Scientist: A lone histidine sits on one strand of this site, in a surface that mixes acidic and hydrophobic side chains. The target is a cytochrome c domain-containing protein, and the binder is a helical minibinder of 90 residues.

Target: MLLPLAHEKTELIEVVRITDPMRHLSAEDLVGDDVAIWEPTQANQVLTLIKDLPGSELHRCFIPGWGIRAHSATDLLFQVAFCSRCHGARLRGPSVPAAQMGIHSFDPDSPPARELLERFRGSQSG

Starting design: NARRLKKRLEELFEQKLEIGAKIGATKKAESRVQAIKNRYERAERELAEAKGKGMSEAEVERELEKFFRRNIRLVELQIKIARKKYAENQ

Modelled complex:
Amino acid sequence: MLLPLAHEKTELIEVVRITDPMRHLSAEDLVGDDVAIWEPTQANQVLTLIKDLPGSELHRCFIPGWGIRAHSATDLLFQVAFCSRCHGARLRGPSVPAAQMGIHSFDPDSPPARELLERFRGSQSG
Amino acid sequence: NARRLKKRLEELFEQKLEIGAKIGATKKAESRVQAIKNRYERAERELAEAKGKGMSEAEVERELEKFFRRNIRLVELQIKIARKKYAENQ
């Protein structure tokens, strides 16, 4: 999955379990439970997993269960909401070029997607 | 309790603004502080509504504490990173 160039400035990732996916569709911010913060080492590993996500066929739904907010030391850079059921990830944020905003396909059964899901689920044990 | 954690978060806002000024990022730090204030004000309203629909006082307190602890951690990490960058540029 192609990330905005600004992703290289990421220092921290907030992890959100999305509890109201319909509000996400209409809101600038992710609506859900803030379950974890990934520090630079983990944040970089996760960004690599996201970049390694293979494309897939987009389904006509979007009901995301998990999302991230990526921050520099001073700014919110971008957000991604993931819908594994719908094979879609919505990219938004102040550092995202307009041409890159929207829903991108990914293969939820791919190795990087399985590891990403394991990291999301692991963040709840906290 | 949630009130003590909220007070701690507000103290951290002052530190975030101080380091923001030192690194030439005053407006960004102010905007970031206001965004977090907006988030916790929304969380308080939503939990007050949930309490009116039957959520117990203990559950509301627990959810607010979780919210404030996570935002405290976020701001602490942002301050630490900003201070490290300031020190590297001296």
């Amino acid at each position: 999955m192609l990330l905005p160039l600004a992703h290289e400035k990421t220092e921290l990732i907030e992890v959100v379990r999305i509890t109201d996916p319909m509000r996400h569709l209409s809101a600038e911010d992710l609506v859900g439970d803030d379950v974890a913060i990934w520090e630079p080492t983990q944040a970089n590993q996760v960004l690599t997993l996201i970049k390694d996500l293979p494309g897939s066929e987009l389904h006509r739904c979007f009901i995301p269960g998990w999302g991230i907010r990526a921050h520099s030391a001073t700014d919110l850079l971008f957000q991604v909401a993931f819908c594994s059921r719908c094979h879609g990830a919505r990219l938004r944020g102040p550092s995202v070029p307009a041409a890159q905003m929207g829903i991108h396909s990914f293969d939820p059964d791919s190795p990087p997607a399985r590891e990403l899901l394991e990291r999301f689920r692991g963040s709840q044990s906290g | 309790n949630a009130r003590r954690l909220k007070k701690r978060l507000e103290e951290l806002f002052e530190q975030k603004l101080e380091i923001g000024a030192k690194i030439g990022a005053t407006k960004k730090a102010e905007s970031r502080v206001q965004a977090i204030k907006n988030r916790y004000e929304r969380a308080e309203r939503e939990l007050a509504e949930a309490k009116g629909k039957g959520m117990s006082e203990a559950e509301v307190e627990r959810e607010l504490e979780k919210f404030f602890r996570r935002n405290i951690r976020l701001v602490e990490l942002q301050i630490k990173i900003a201070r490290k960058k300031y020190a590297e540029n001296q």

Colleague: The structures are computed, and so is each effect, which comes from comparing modelled interfaces instead of from measurement.

Scientist: Following E46D and A58E in the binder, how does predicted binding compare with the start?

Colleague: It is better, so both carry forward. On helix 2, E46 has no steady contact, while the shorter D46 forms a salt bridge with the target's R23. Position 58 on helix 3 makes no lasting contact either way. The bridge may contribute, but the pair shares the credit.

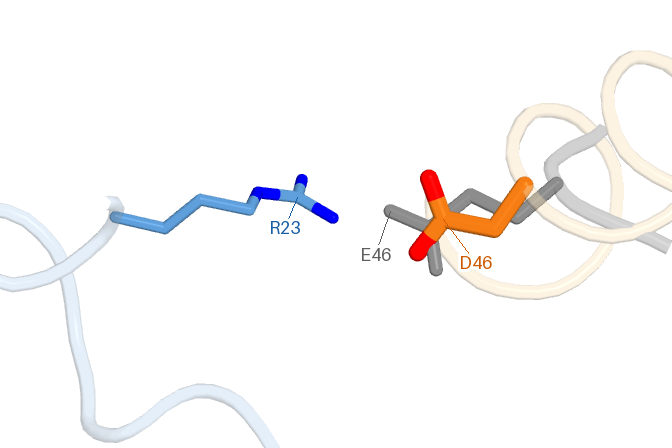
E46D beside target R23, with the old side chain gray, the new one orange and target residues blue. Dashes in these pictures mark polar contacts in a single prediction; some don't hold up in repeat predictions, and the text doesn't count them.

Scientist: Would I81D help or hurt the modelled interaction?

Colleague: Hurt, badly. I81 on helix 3 rests against target E11, L12 and A73, and with aspartate the binder has no reliable placement. A negative charge probably suits neither the hydrophobic patch nor the neighboring glutamate.

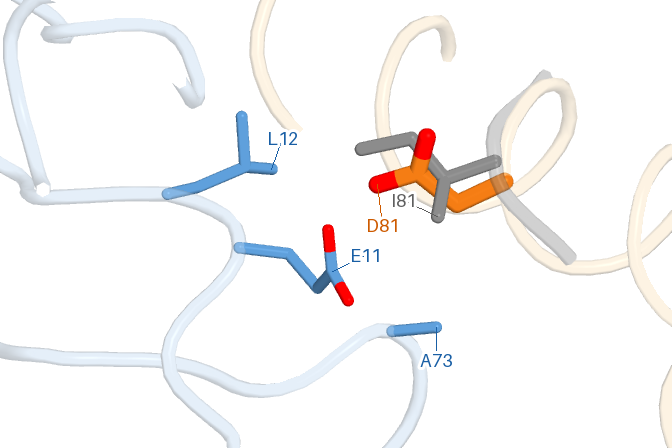
I81D laid onto the earlier pose, with target E11, L12 and A73.

Scientist: What is the predicted consequence of K28Y?

Colleague: Improvement, and a large one, so it joins the running best. K28 on helix 2 pairs with target D75. Tyrosine gives up that salt bridge, but hydrogen-bonds to target H71 and lies against H71, T74, D75 and L76. Binder I23 also reaches target T74, although the salt bridges from binder D46 and K85 drop out. A broad ring with a polar tip seems to suit this loop.

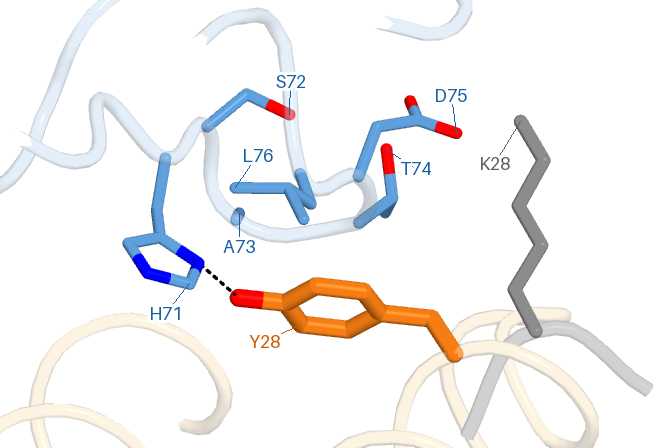
K28Y beside the target stretch from H71 to L76.

Scientist: After Y28W, is the binder expected to attach better?

Colleague: No, far less well. Tryptophan hydrogen-bonds to the backbone of target T74 and still touches T74 and D75, but loses H71 and L76. The larger ring apparently cannot sit as tyrosine does.

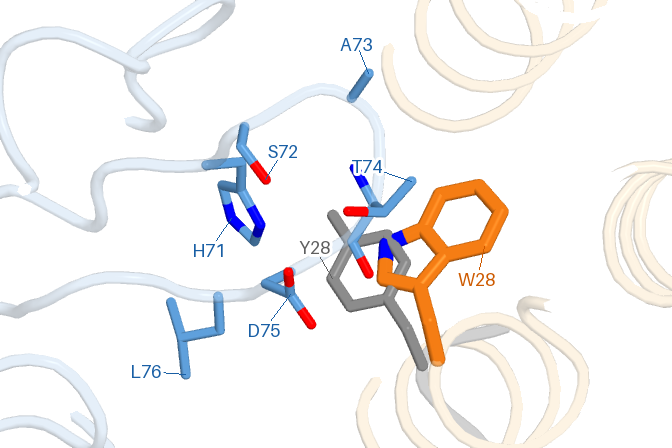
Y28W with target residues H71 to L76.

Scientist: Do R39Y and L74M leave the target bound more firmly in the model?

Colleague: No, much less firmly. R39 on helix 2 forms salt bridges with target E14, D29 and D34, despite the target's positive R69 nearby. Tyrosine only grazes that area. On helix 3, M74 keeps the leucine's contacts with target E14 and I37 and adds L12. Lost charge pairing is the likelier cause, though the mutations come together.

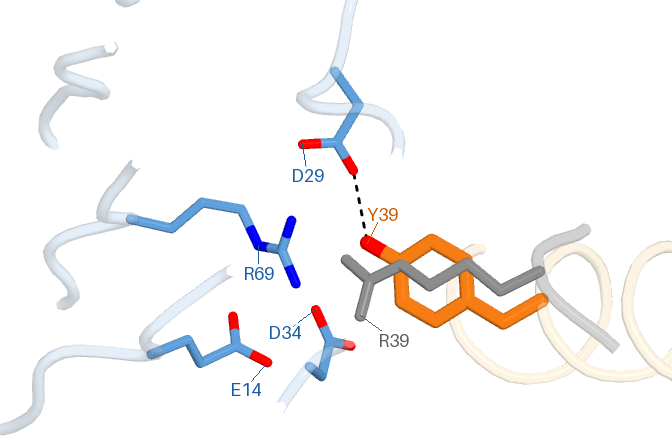
R39Y among target E14, D29, D34 and R69.

Scientist: With R42Q and R73A, how does predicted binding compare with the running best?

Colleague: It is worse. Glutamine at 42, on helix 2, removes a positive charge near target R23 and hardly meets that residue. On helix 3, alanine loses R73's salt bridge with target E39 and most of its contact with I37, which binder L77 also lets go. Thinner packing may outweigh any relief from repulsion.

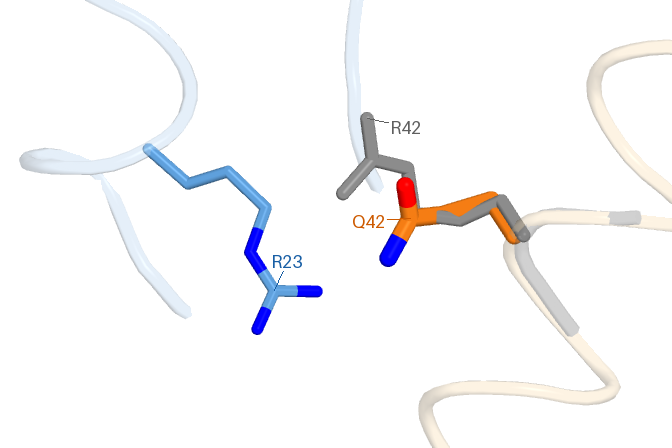
R42Q next to target R23.

Scientist: Would R39H with L77F be expected to help or hurt?

Colleague: Hurt, by a lot. Histidine offers a hydrogen bond to target D34 in place of the arginine's salt bridges. On helix 3, F77 keeps target L12 and E39 but trades I37 for P40, and binder R73 loses its bridge to E39. Either mutation could be responsible.

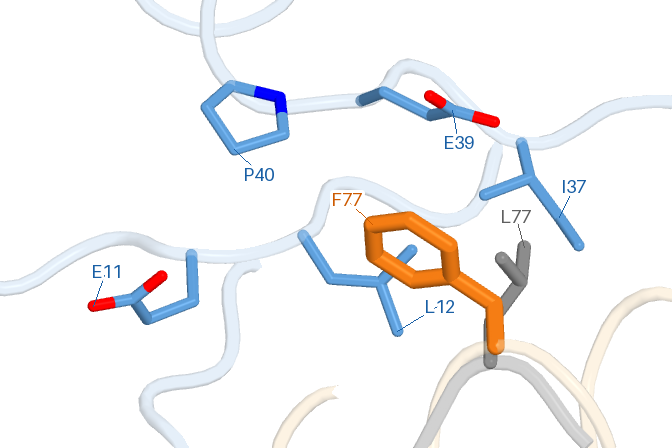
L77F with target L12, I37, E39 and P40.

Scientist: What verdict describes the predicted effect of R70Y?

Colleague: Improvement, and this becomes the running best. R70 on helix 3 hydrogen-bonds to the backbone of target D34. Tyrosine instead bonds to E14 and lies across E14, D34, V35, A36 and I37. Covering those strands plausibly outweighs the contacts lost elsewhere, including binder R39's bridge to D34.

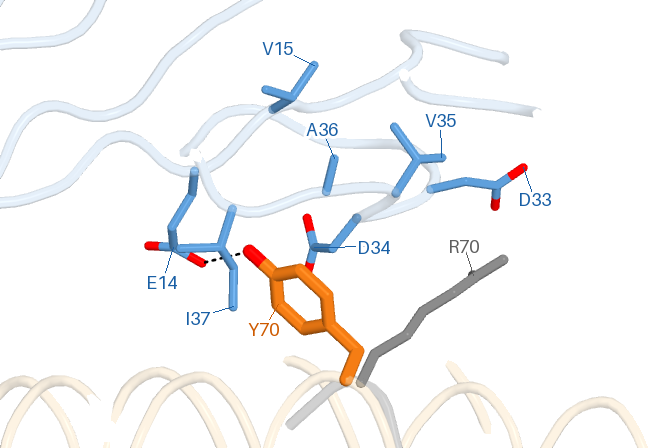
R70Y against target E14 and D34 to I37.

Scientist: After R32M and R39E, does the modelled binder attach better?

Colleague: No, far less well, and in a different pose. R32 on helix 2 leans on target L76, and R39 pairs with target E14 and D29. Neither replacement holds a steady contact. Glutamate at 39 would probably be repelled by those acids, though methionine may share the blame.

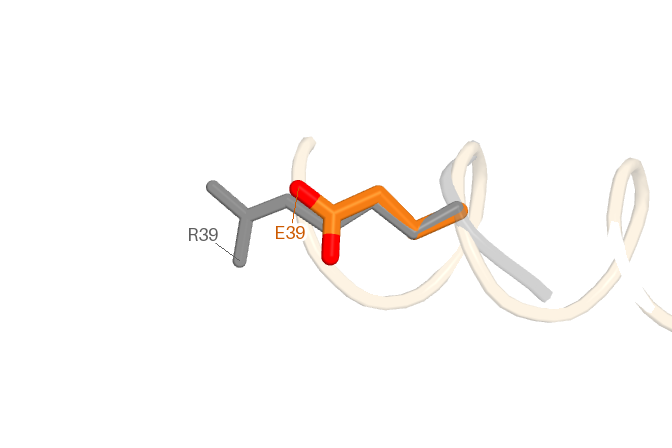
R39E, with the old binder laid onto the new pose and no target residue near enough to draw.

Scientist: Are Y28F and R39I predicted to hold the target more firmly?

Colleague: No, much less firmly. Phenylalanine lacks the hydroxyl that bonds to target H71, and touches only D75. Isoleucine makes no lasting contact where arginine has salt bridges. Binder R32 and R42 lose packing too. Both mutations remove polar links, so their costs cannot be separated.

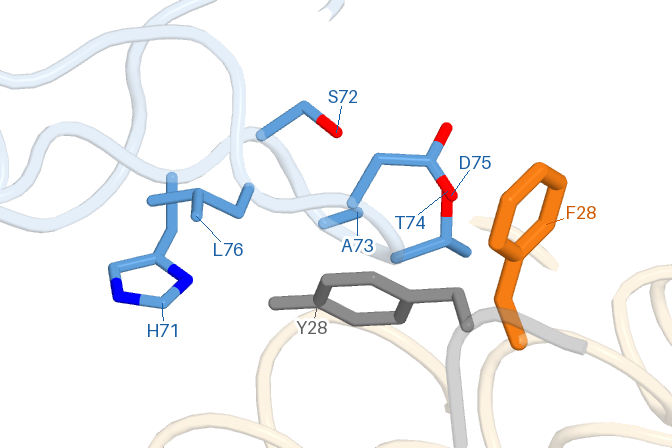
Y28F alongside target H71 to L76.

Scientist: Following R73H, how does the prediction compare with the running best?

Colleague: Binding is comparable, so arginine stays. Histidine loses the salt bridge to target E39 but remains against I37. That suggests the bridge is dispensable here.

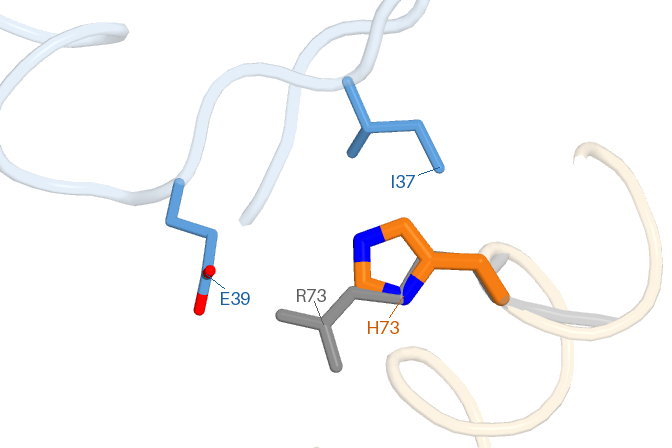
R73H near target I37 and E39.

Scientist: Would Y28F and Y70F help or hurt in the model?

Colleague: Hurt, severely. No trustworthy pose emerges, so there are no new contacts to read. The rings remain, but the hydroxyls that bond to target H71 and E14 are gone. I infer that at least one helps position the binder.

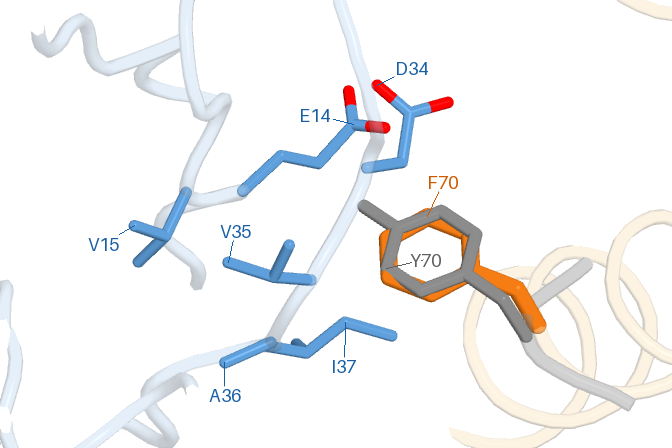
Y70F with target E14, V15 and D34 to I37.

Scientist: A verdict on the expected consequence of R32K?

Colleague: Decline. Lysine leaves target L76, touches H71 and gains a salt bridge with E14, while binder L74 loses target L12. The lost packing may matter, but the contacts do not clearly explain why the new bridge fails to compensate.

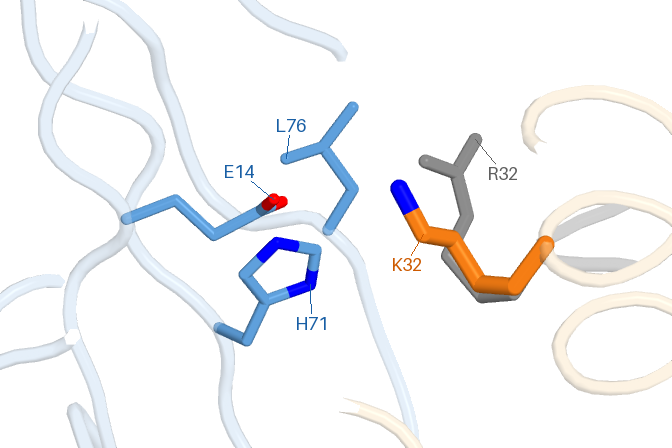
R32K with target E14, H71 and L76.

Scientist: After Y28I and Y70V, is attachment predicted to be better?

Colleague: No, far worse, and the pose shifts. I28 reaches only target T74 and D75, and V70 only D34 and I37. Both hydrogen bonds vanish, and binder A25, L74 and L77 lose packing. These shorter, branched side chains seem unable to cover the same ground.

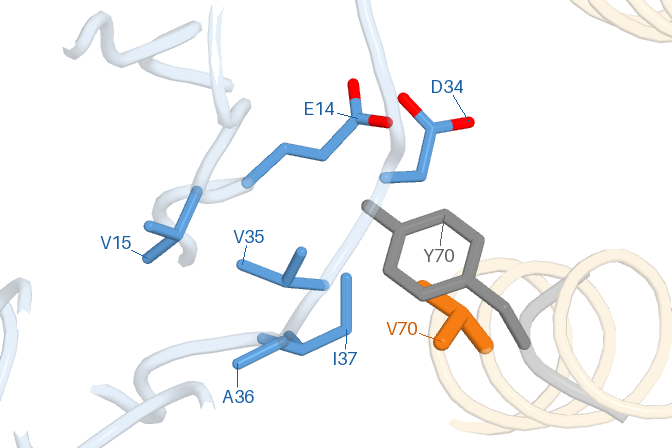
Y70V beside target E14, V15 and D34 to I37.

Scientist: Do L77V and K85Y give a firmer modelled hold?

Colleague: No, it is about as firm, and neither is kept. Valine retains target E39 but loses I37. Further along helix 3, Y85 touches target A73 and T74 just as lysine does. Binder Q78 gains target L12 and binder K80 pairs with target E39, perhaps offsetting the loss.

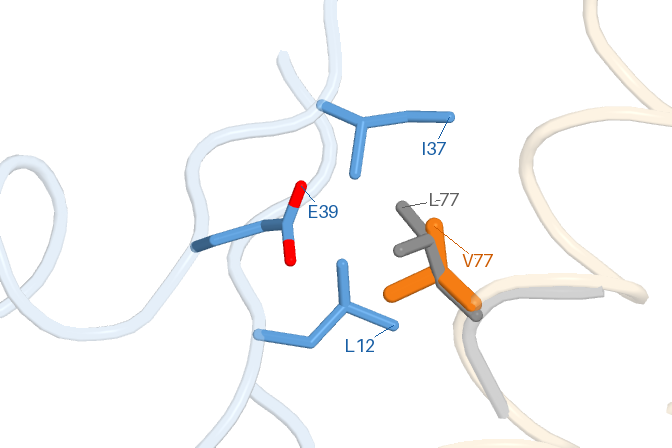
L77V with target L12, I37 and E39.

Scientist: Following D46N, how does predicted binding compare with the running best?

Colleague: It is comparable, so aspartate stays. The salt bridge to target R23, present again in the running best, disappears with the neutral asparagine, as does binder R42's packing on R23. That bridge therefore seems to add little in this design.

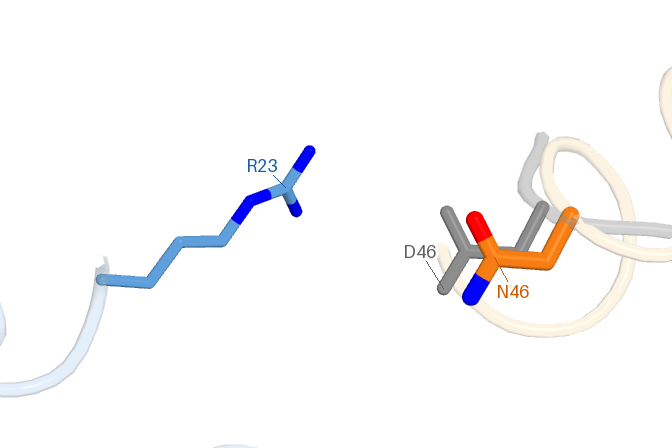
D46N near target R23.

Scientist: Which design is best overall?

Colleague: The one carrying K28Y, E46D, A58E and R70Y. It is predicted to bind far better than the start, with a confidently modelled interface.

Final design: NARRLKKRLEELFEQKLEIGAKIGATKYAESRVQAIKNRYERAERDLAEAKGKGMSEEEVERELEKFFRYNIRLVELQIKIARKKYAENQ

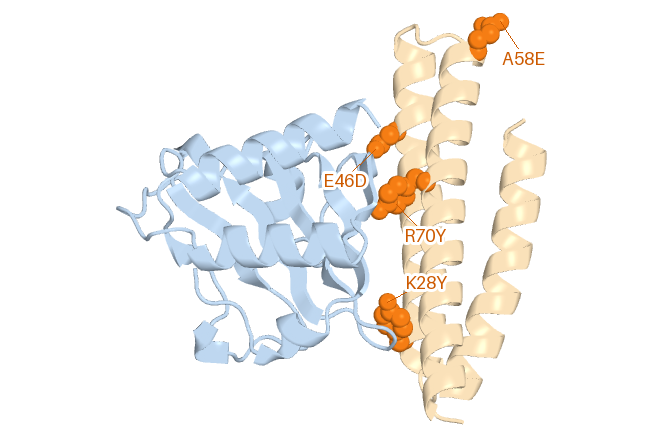
The final complex, with the target pale blue, the binder pale orange and side chains that differ from the start as orange spheres.

Scientist: So what does this target want from a binder?

Colleague: The predictions favor tyrosines at binder positions 28 and 70, each combining broad packing with a hydrogen bond, to target H71 and E14 respectively. They favor arginine at 39, facing the target's acids, although every replacement there comes with a second mutation. Arginine also beats lysine at 32. Along helix 3, hydrophobic side chains at 74, 77 and 81 cover target L12, I37 and A73, while the salt bridges from 46 and 73 look optional. The predictions argue against aspartate at 81, tryptophan at 28, removing the positive charge at 39, and replacing both tyrosines with purely hydrophobic residues.